# Shaping an antibody against a NifU domain

A tyrosine on one strand of the target lies beneath several of the antibody's heavy-chain loops. It belongs to a bacterial NIF system FeS cluster assembly NifU N-terminal domain-containing protein, and the binder is an antibody Fv. Every structure and outcome here is a computed prediction, plausible but untested by experiment.

Target: MIIDHLEDNQVFESTKLVDHFLNPRNVGIIEGTSYQAIVGDPKCGDYIELYIKIDDEKLTDIKYLVYGCMGAIATSSALTEIAKNKTITEALKITDNDVISFLGGIPEHKKHCSLLGVLALQLALKKYIEVKSNEEGV

Starting design: VH: QITLKESGPTLVKPTQTLTLTCTVSGFSLRLQVVHWIRQPPGKALEWLGVIFWNGQKYYNAAFMSRLTITKDNSKNQVVLTMNNMDPVDTATYYCARPWLNSRDLQYWGQGTLVTVSS VL: DIQMTQSPSSLSASVGDRVTITCKASQDIFDILAWYQQKPGKAPKLLIYDADILHTGVPDRFSGSGYGTDFTFTISSLQPEDIATYFCQQNSYYSQTFGQGTKLEIK

Predicted complex (target, then binder):
Amino acid sequence: MIIDHLEDNQVFESTKLVDHFLNPRNVGIIEGTSYQAIVGDPKCGDYIELYIKIDDEKLTDIKYLVYGCMGAIATSSALTEIAKNKTITEALKITDNDVISFLGGIPEHKKHCSLLGVLALQLALKKYIEVKSNEEGV
Amino acid sequence: QITLKESGPTLVKPTQTLTLTCTVSGFSLRLQVVHWIRQPPGKALEWLGVIFWNGQKYYNAAFMSRLTITKDNSKNQVVLTMNNMDPVDTATYYCARPWLNSRDLQYWGQGTLVTVSS
Amino acid sequence: DIQMTQSPSSLSASVGDRVTITCKASQDIFDILAWYQQKPGKAPKLLIYDADILHTGVPDRFSGSGYGTDFTFTISSLQPEDIATYFCQQNSYYSQTFGQGTKLEIK
């Protein structure tokens, strides 16, 4: 995806939230072997499709498409930065508070946005775990 | 560079079906939503609907009985079909997409004026 | 559907004046409101996201504020090139609605 970027000399130090909204990381899909989760409904609010690729029990790639407000985009971006290259065990422990802390907090007037990324990641990881459990049983 | 361009007939008779094509460049329809919006002369913009990267569609309730949005990812085309045109449907029709999959509409086509008259 | 009521419908001001336009939503849309500028015969141009975030390249004389149902758009010092119609847009859900617009002219 082609993403427009701010000028390098612009100041982003006041809020990581604005940076991750205007310059979201890891946007896209993973083609081929991956695990997907979908959270939300565009008619009712924010919506995310999250994709993970796992090699040797680590998340080696993570991508998403989100349709939503500033906070939904920024928190999804932040989540994927936190989760990338984590083990399955580490990734399962990521919380909404970890995402909020990574962004340096969320202003009160922006807190209404959905935090869909952690739930989506947990659902995608659950699919991976279920597949591996079935492979062990075979 | 991201572009969208509307094409199709500029004159349609009442009761006929309008078909407009939005041809896009500089981005993938597999990764973005595309909206259709219209503006009657001298009046407010009216949102018609949106097609998602996965092909799901959502329409303005006022138009959903006669409106269809489709796409062809490989041709970079999004198609608007509106049945049973009436003179009140005379408007400039735009396709647009958001900046970064937000709901804000940053990139607009130039628009095409469609006149509905006998 | 969420109705957007914009005021005034037209406005005349001098270069250098502070201009204020308001937009009221029929229900709570939090801060999920955009402002657009439209010049005759042209597509709208996005100025402000989420009530108060300026899009890249938009002059800082433009600003926005508001939360819930009441929103304000301000031009701190009107310039000749600011002659346009200005629209608000709610986009809290997939179904989007626009204000009827405010036509701004220079005296």
């Amino acid at each position: 995806m082609i993403i427009d970027h701010l000028e390098d000399n612009q100041v982003f130090e006041s809020t990581k939230l604005v940076d991750h909204f205007l310059n979201p990381r890891n946007v896209g899909i993973i083609e081929g072997t991956s695990y997907q989760a979908i959270v939300g409904d565009p008619k009712c609010g924010d919506y995310i499709e999250l994709y993970i690729k796992i090699d040797d029990e680590k998340l080696t790639d993570i991508k998403y498409l989100v349709y939503g407000c500033m906070g939904a985009i920024a928190t999804s971006s932040a989540l994927t930065e936190i989760a990338k290259n984590k083990t399955i065990t580490e990734a399962l422990k990521i919380t909404d508070n970890d995402v909020i802390s990574f962004l340096g907090g969320i202003p009160e007037h922006k807190k209404h946005c959905s935090l869909l990324g952690v739930l989506a990641l947990q659902l995608a990881l659950k699919k991976y775990i279920e597949v591996k459990s079935n492979e062990e049983g075979v | 560079q991201i572009t969208l361009k509307e094409s199709g007939p500029t004159l349609v008779k009442p009761t006929q079906t309008l078909t407009l094509t939005c041809t896009v460049s500089g981005f993938s329809l597999r990764l973005q939503v595309v909206h259709w919006i219209r503006q009657p002369p001298g009046k407010a913009l009216e949102w018609l609907g949106v097609i998602f990267w996965n092909g799901q569609k959502y329409y303005n309730a006022a138009f959903m009985s006669r409106l269809t949005i489709t796409k062809d990812n490989s041709k970079n085309q999004v198609v608007l079909t509106m049945n049973n045109m009436d003179p009140v449907d005379t408007a400039t029709y735009y396709c647009a997409r958001p900046w970064l999959n937000s709901r804000d509409l940053q990139y607009w086509g130039q628009g095409t004026l469609v006149t509905v008259s006998s | 559907d969420i109705q957007m009521t914009q005021s005034p419908s037209s406005l005349s001001a001098s270069v250098g004046d502070r201009v204020t336009i308001t937009c009221k939503a029929s229900q709570d849309i939090f801060d999920i409101l955009a402002w657009y500028q439209q010049k005759p015969g042209k597509a709208p141009k996005l100025l402000i996201y989420d009530a108060d975030i300026l899009h890249t390249g938009v002059p800082d004389r433009f600003s926005g504020s508001g939360y819930g149902t009441d929103f304000t758009f301000t031009i701190s010092s009107l310039q000749p090139e600011d002659i346009a119609t200005y629209f608000c847009q709610q986009n809290s859900y997939y179904s989007q609605t626009f204000g009827q617009g405010t036509k701004l002219e220079i005296k």

Binder residues carry H: for heavy or L: for light, and are numbered sequentially along each chain. Target residues have no prefix, so that tyrosine is Y67. The starting design is our first lead.

## The strand face and its edges

Trial 1. With H:F52W/H:R103N, the binder is predicted to bind less tightly. In CDR-H3, H:R103 forms a salt bridge with D46 and lies against Y67 and G68. The shorter, neutral asparagine hydrogen-bonds to the G68 backbone but loses D46 and Y67. In CDR-H2, tryptophan adds Y47 to the P42 and Y67 contacts of H:F52, while neighbouring H:W53 loses Y67. The missing charge pair is a plausible cause, though neither swap is tested alone.

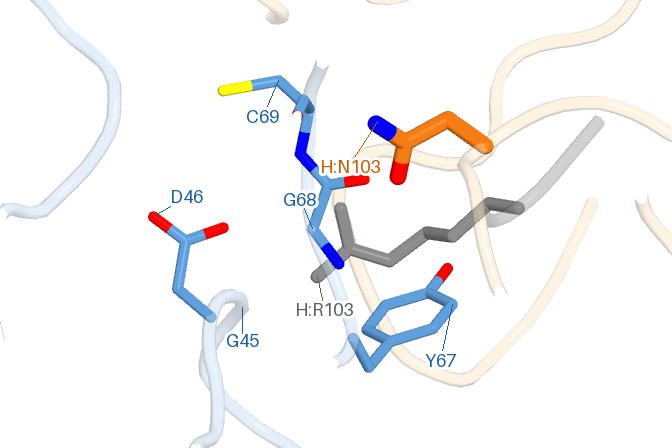
H:R103N near D46, Y67 and G68, with the old side chain gray, the new one orange and target residues blue. Throughout, dashed lines are the polar contacts of just the one model drawn; the text goes by what most predictions agree on, which may be fewer bonds.

Trial 2. My guess from the prediction is that H:G26K/H:L31I leaves binding about unchanged. Both sit in CDR-H1, where position 26 makes no lasting target contact as glycine or lysine. Isoleucine keeps the leucine's contact with L65 but loses I29, suggesting that I29 matters little. Neither swap is kept.

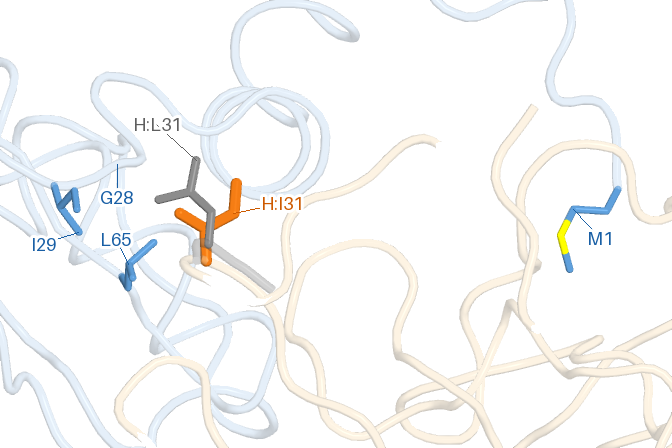
H:L31I beside I29 and L65.

## Around the helices and adjoining loops

Trial 3. If you make L:I32V/L:I53V, predicted binding stays roughly put. Each valine is one carbon smaller, and the contacts of CDR-L1 position 32 with H112 and CDR-L2 position 53 with M70 become faint. Those isoleucine contacts probably contribute little, and the current lead stands.

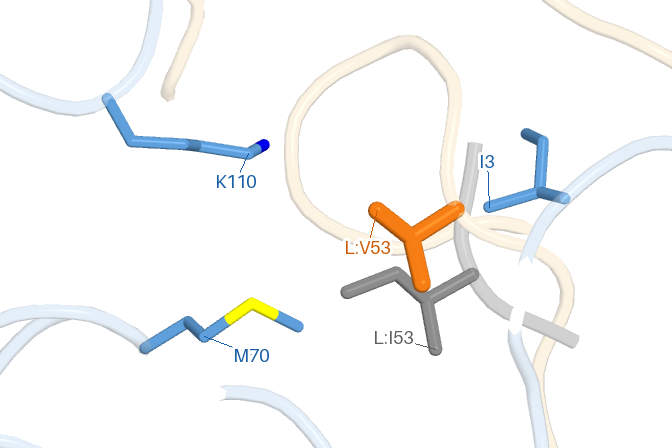
L:I53V near M70 and K110.

Trial 4. On this prediction, H:V33A/H:N101G would make binding weaker. H:V33 in CDR-H1 rests against Y67, which alanine no longer holds. In CDR-H3, glycine trades the asparagine's glancing contacts for a backbone hydrogen bond with G68. Lost nonpolar packing or a floppier loop could outweigh that bond.

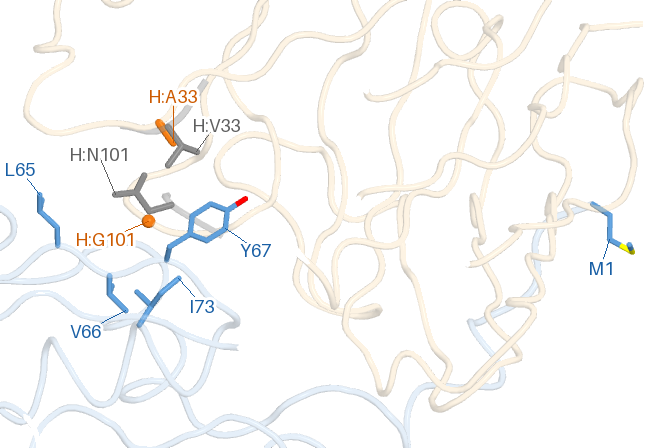
H:N101G and H:V33A around L65, V66, Y67 and I73.

Trial 5. Next to the current lead, the H:L31Y/L:Y94F variant is expected to bind about equally well. Tyrosine meets I29 and L65 just as leucine does. In CDR-L3, removing the hydroxyl at position 94 preserves the K43 contact and adds P42. Elsewhere, L:D50 loses its backbone hydrogen bond to K110, and L:D52 its salt bridge to the same lysine. The swaps are set aside.

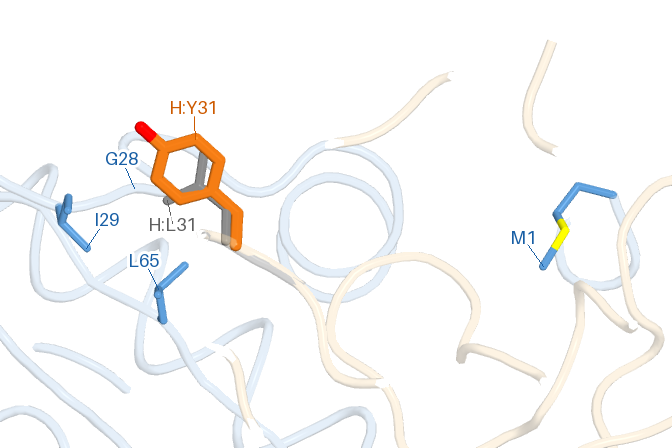
H:L31Y beside I29 and L65.

Trial 6. The change is L:Y49R/L:I53N, and the modelled hold is neither clearly tighter nor looser. Framework residue L:Y49 rests on F21, which arginine only grazes, and asparagine gives up the isoleucine's M70 contact. Polar groups seem a poor match for this greasy patch, but new hydrogen bonds from H:H35 to Y67 and between the L:Y94 and P42 backbones may compensate. The starting design remains the current lead.

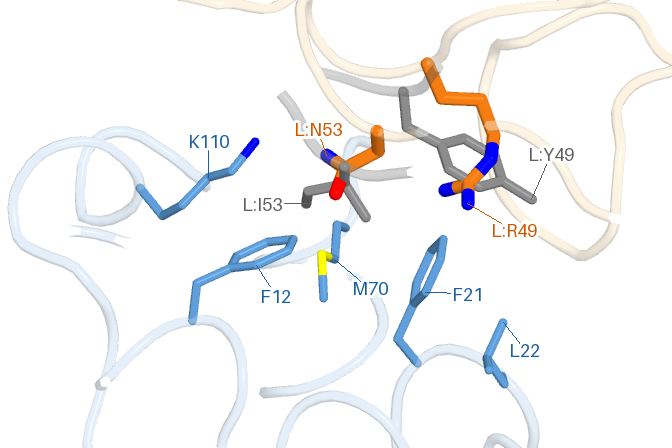
L:I53N and L:Y49R near F12, F21, M70 and K110.

Trial 7. With L:D31L/L:Q96F, the binder is predicted to bind far less tightly. In CDR-L1, L:D31 makes a salt bridge with K110 and a hydrogen bond to H112. Leucine can make neither, and lies against H109 and K110. CDR-L3 position 96 only brushes Y67 before and after. The binder also shifts on the target, and H:F52 and H:Y58 lose P42. Either leucine in a polar spot or the bulk of phenylalanine could be responsible.

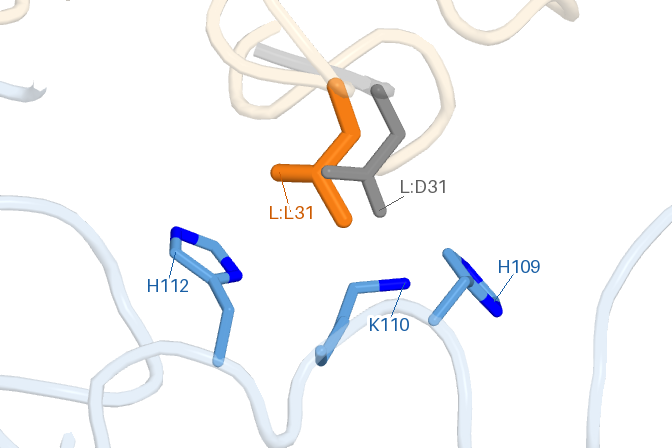
L:D31L beside H109, K110 and H112.

Trial 8. My guess from the prediction is that L:I53F/L:Y94L strengthens binding. Phenylalanine keeps M70 and reaches V18, covering more nonpolar helix surface than the isoleucine, valine or asparagine seen here. Leucine keeps the tyrosine's K43 contact and adds P42 and Y67. Broader packing at either site may explain the gain, which comes despite L:D50 and L:D52 losing their bonds to K110. Both swaps enter the current lead.

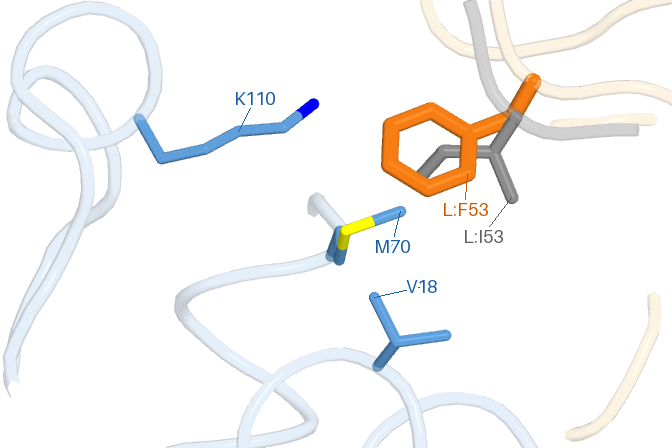
L:I53F with V18, M70 and K110.

Trial 9. If you make H:W99I/H:L100N, predicted binding goes up. In CDR-H3, isoleucine settles against F21, whereas tryptophan touches L22. H:L100 only skims L22 and I73 in the current lead, but asparagine hydrogen-bonds to the backbones of F21 and L22 and touches P24. A small amide plausibly suits this spot because helix ends expose backbone groups that need partners. The bonds from L:D50 and L:D52 to K110 also return. Both swaps are carried forward, with the credit unresolved.

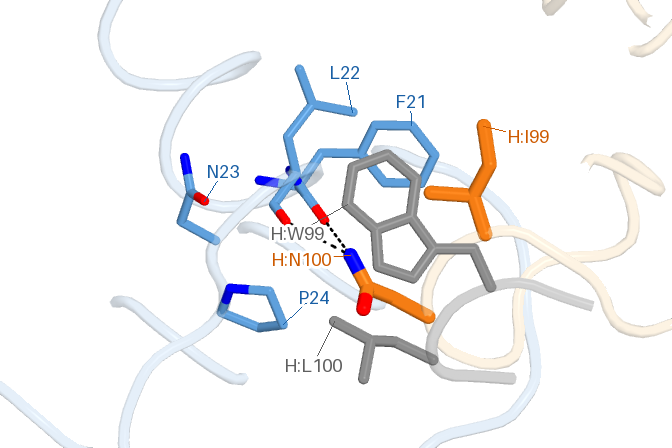
H:L100N and H:W99I along F21, L22, N23 and P24.

## The loops at P42, C69 and H112

Trial 10. On this prediction, H:S102G/L:L94S would make binding little different. Glycine in CDR-H3 loses the serine's F21 contact. Serine at light position 94 keeps K43 but exchanges packing against P42 and Y67 for a backbone hydrogen bond with P42. New contacts from H:I99 and H:R103 may offset the losses, and leucine does not look essential here. Neither swap is adopted.

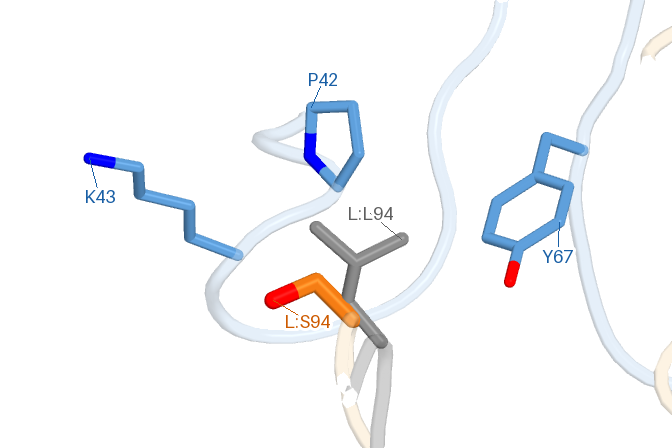
L:L94S beside P42, K43 and Y67.

Trial 11. Compared with the current lead, the L:F30Y/L:I32Y variant is expected to bind about as well. Both CDR-L1 positions stay against H112, and L:Y32 adds a hydrogen bond to it, along with contacts to C69 and C113. The contacts do not explain why this brings no gain. The current lead stands.

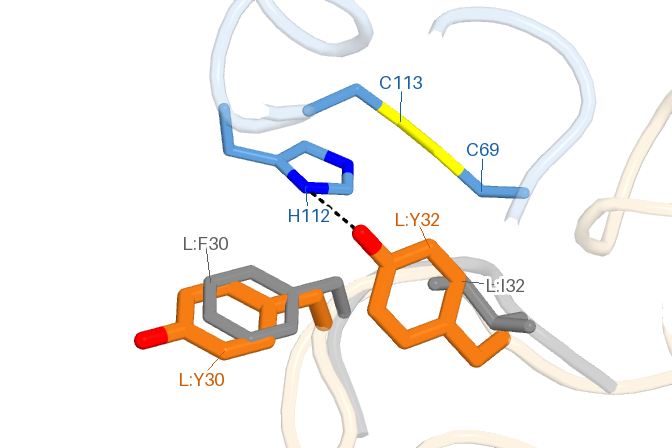
L:I32Y and L:F30Y around C69, H112 and C113.

Trial 12. The change is L:D31G/L:I32L, and the computed hold is much the same. Glycine gives up the K110 salt bridge and the H112 hydrogen bond, while leucine keeps H112 and adds C69. Unless that addition compensates, the aspartate is dispensable, so its loss alone probably does not explain trial 7. These swaps are not kept.

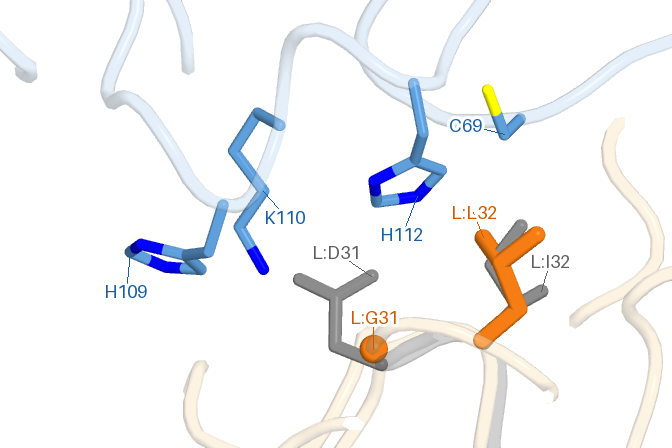
L:D31G and L:I32L near C69, K110 and H112.

## Across the strands and their flanks

Trial 13. With H:W53L/H:Q56Y, the binder is predicted to bind far less tightly. In CDR-H2, H:W53 spans Y47, E49, L65, V66 and Y67 and hydrogen-bonds to E49. Leucine, lacking both the broad ring and its NH, retains only L65, and H:N54 also loses its bond to E49. Position 56 moves from grazing Y47 to resting on K43. Losing the tryptophan seems the likelier cause, though it is not isolated.

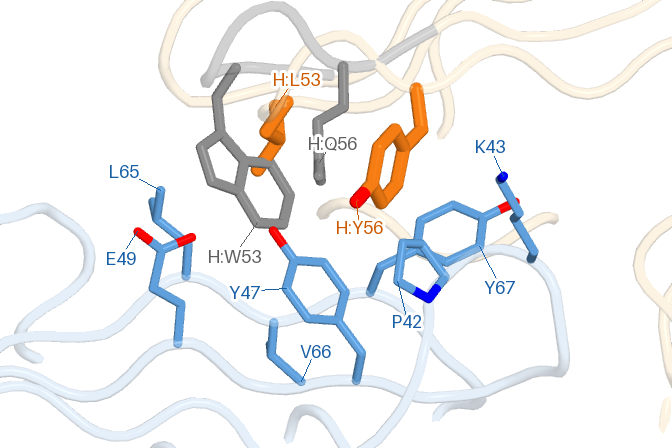
H:W53L and H:Q56Y with K43, Y47, E49, L65 and Y67.

Trial 14. My guess from the prediction is that H:I99A/L:D52G greatly weakens binding. Alanine loses the isoleucine's F21 contact, and glycine in CDR-L2 loses the K110 salt bridge. The binder shifts, and H:N100 lets go of F21, L22 and P24. Because that salt bridge also disappears in trials 5, 6 and 8 without a net penalty, disruption of CDR-H3 is the stronger suspect, although glycine could also loosen CDR-L2.

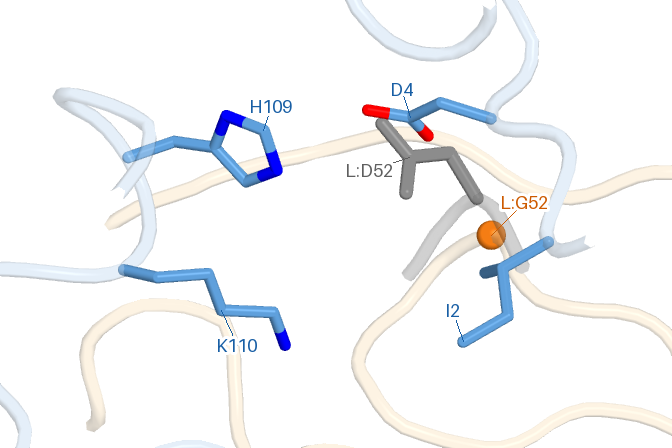
L:D52G near H109 and K110.

Trial 15. If you make H:Y58V/H:D104R, predicted binding goes down. Valine in CDR-H2 keeps the tyrosine's partners, P42 and K43, though L:L94 loses P42. In CDR-H3, aspartate brushes F21, and arginine adds only faint contacts with G68, C69 and M70. Reduced bulk or reversed charge may matter, but the contacts do not settle it. Neither swap is retained.

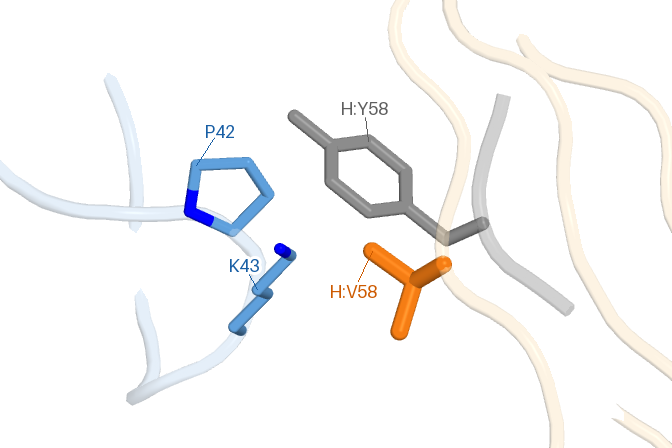
H:Y58V beside P42 and K43.

## The whole interface

The best design comes from trial 9 and carries H:W99I/H:L100N/L:I53F/L:Y94L. It is predicted to bind far better than the start, and its interface is modelled with confidence.

Final design: VH: QITLKESGPTLVKPTQTLTLTCTVSGFSLRLQVVHWIRQPPGKALEWLGVIFWNGQKYYNAAFMSRLTITKDNSKNQVVLTMNNMDPVDTATYYCARPINNSRDLQYWGQGTLVTVSS VL: DIQMTQSPSSLSASVGDRVTITCKASQDIFDILAWYQQKPGKAPKLLIYDADFLHTGVPDRFSGSGYGTDFTFTISSLQPEDIATYFCQQNSYLSQTFGQGTKLEIK

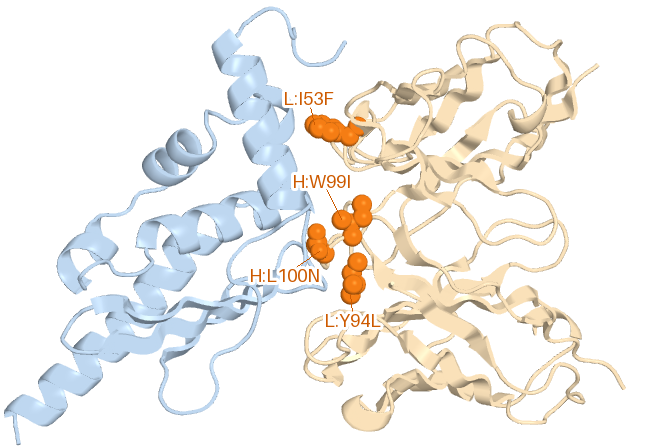
The final complex, with the target pale blue, the binder pale orange and side chains that differ from the start as orange spheres.

On the strands, the predictions favor a broad aromatic with a hydrogen-bond donor at H:W53, joined by H:N54 at E49. They also favor nonpolar cover for Y67 from H:V33 and H:F52, and a long, positive H:R103 reaching D46. On the helices, they favor an aromatic L:F53 over V18 and M70, a branched hydrophobe at H:I99 against F21, and an amide at H:N100 to meet exposed backbone. Leucine fits well at L:L94, though that position appears more tolerant. All these preferences are inferred from paired swaps.

Heavy position 31 and light position 32 accept several side chains without predicted gain. The changes to avoid are those that accompany predicted losses: shrinking H:V33, H:W53, H:Y58, H:I99 or H:R103, reversing the charge at H:D104, or placing bulky nonpolar residues at light positions 31 and 96 together.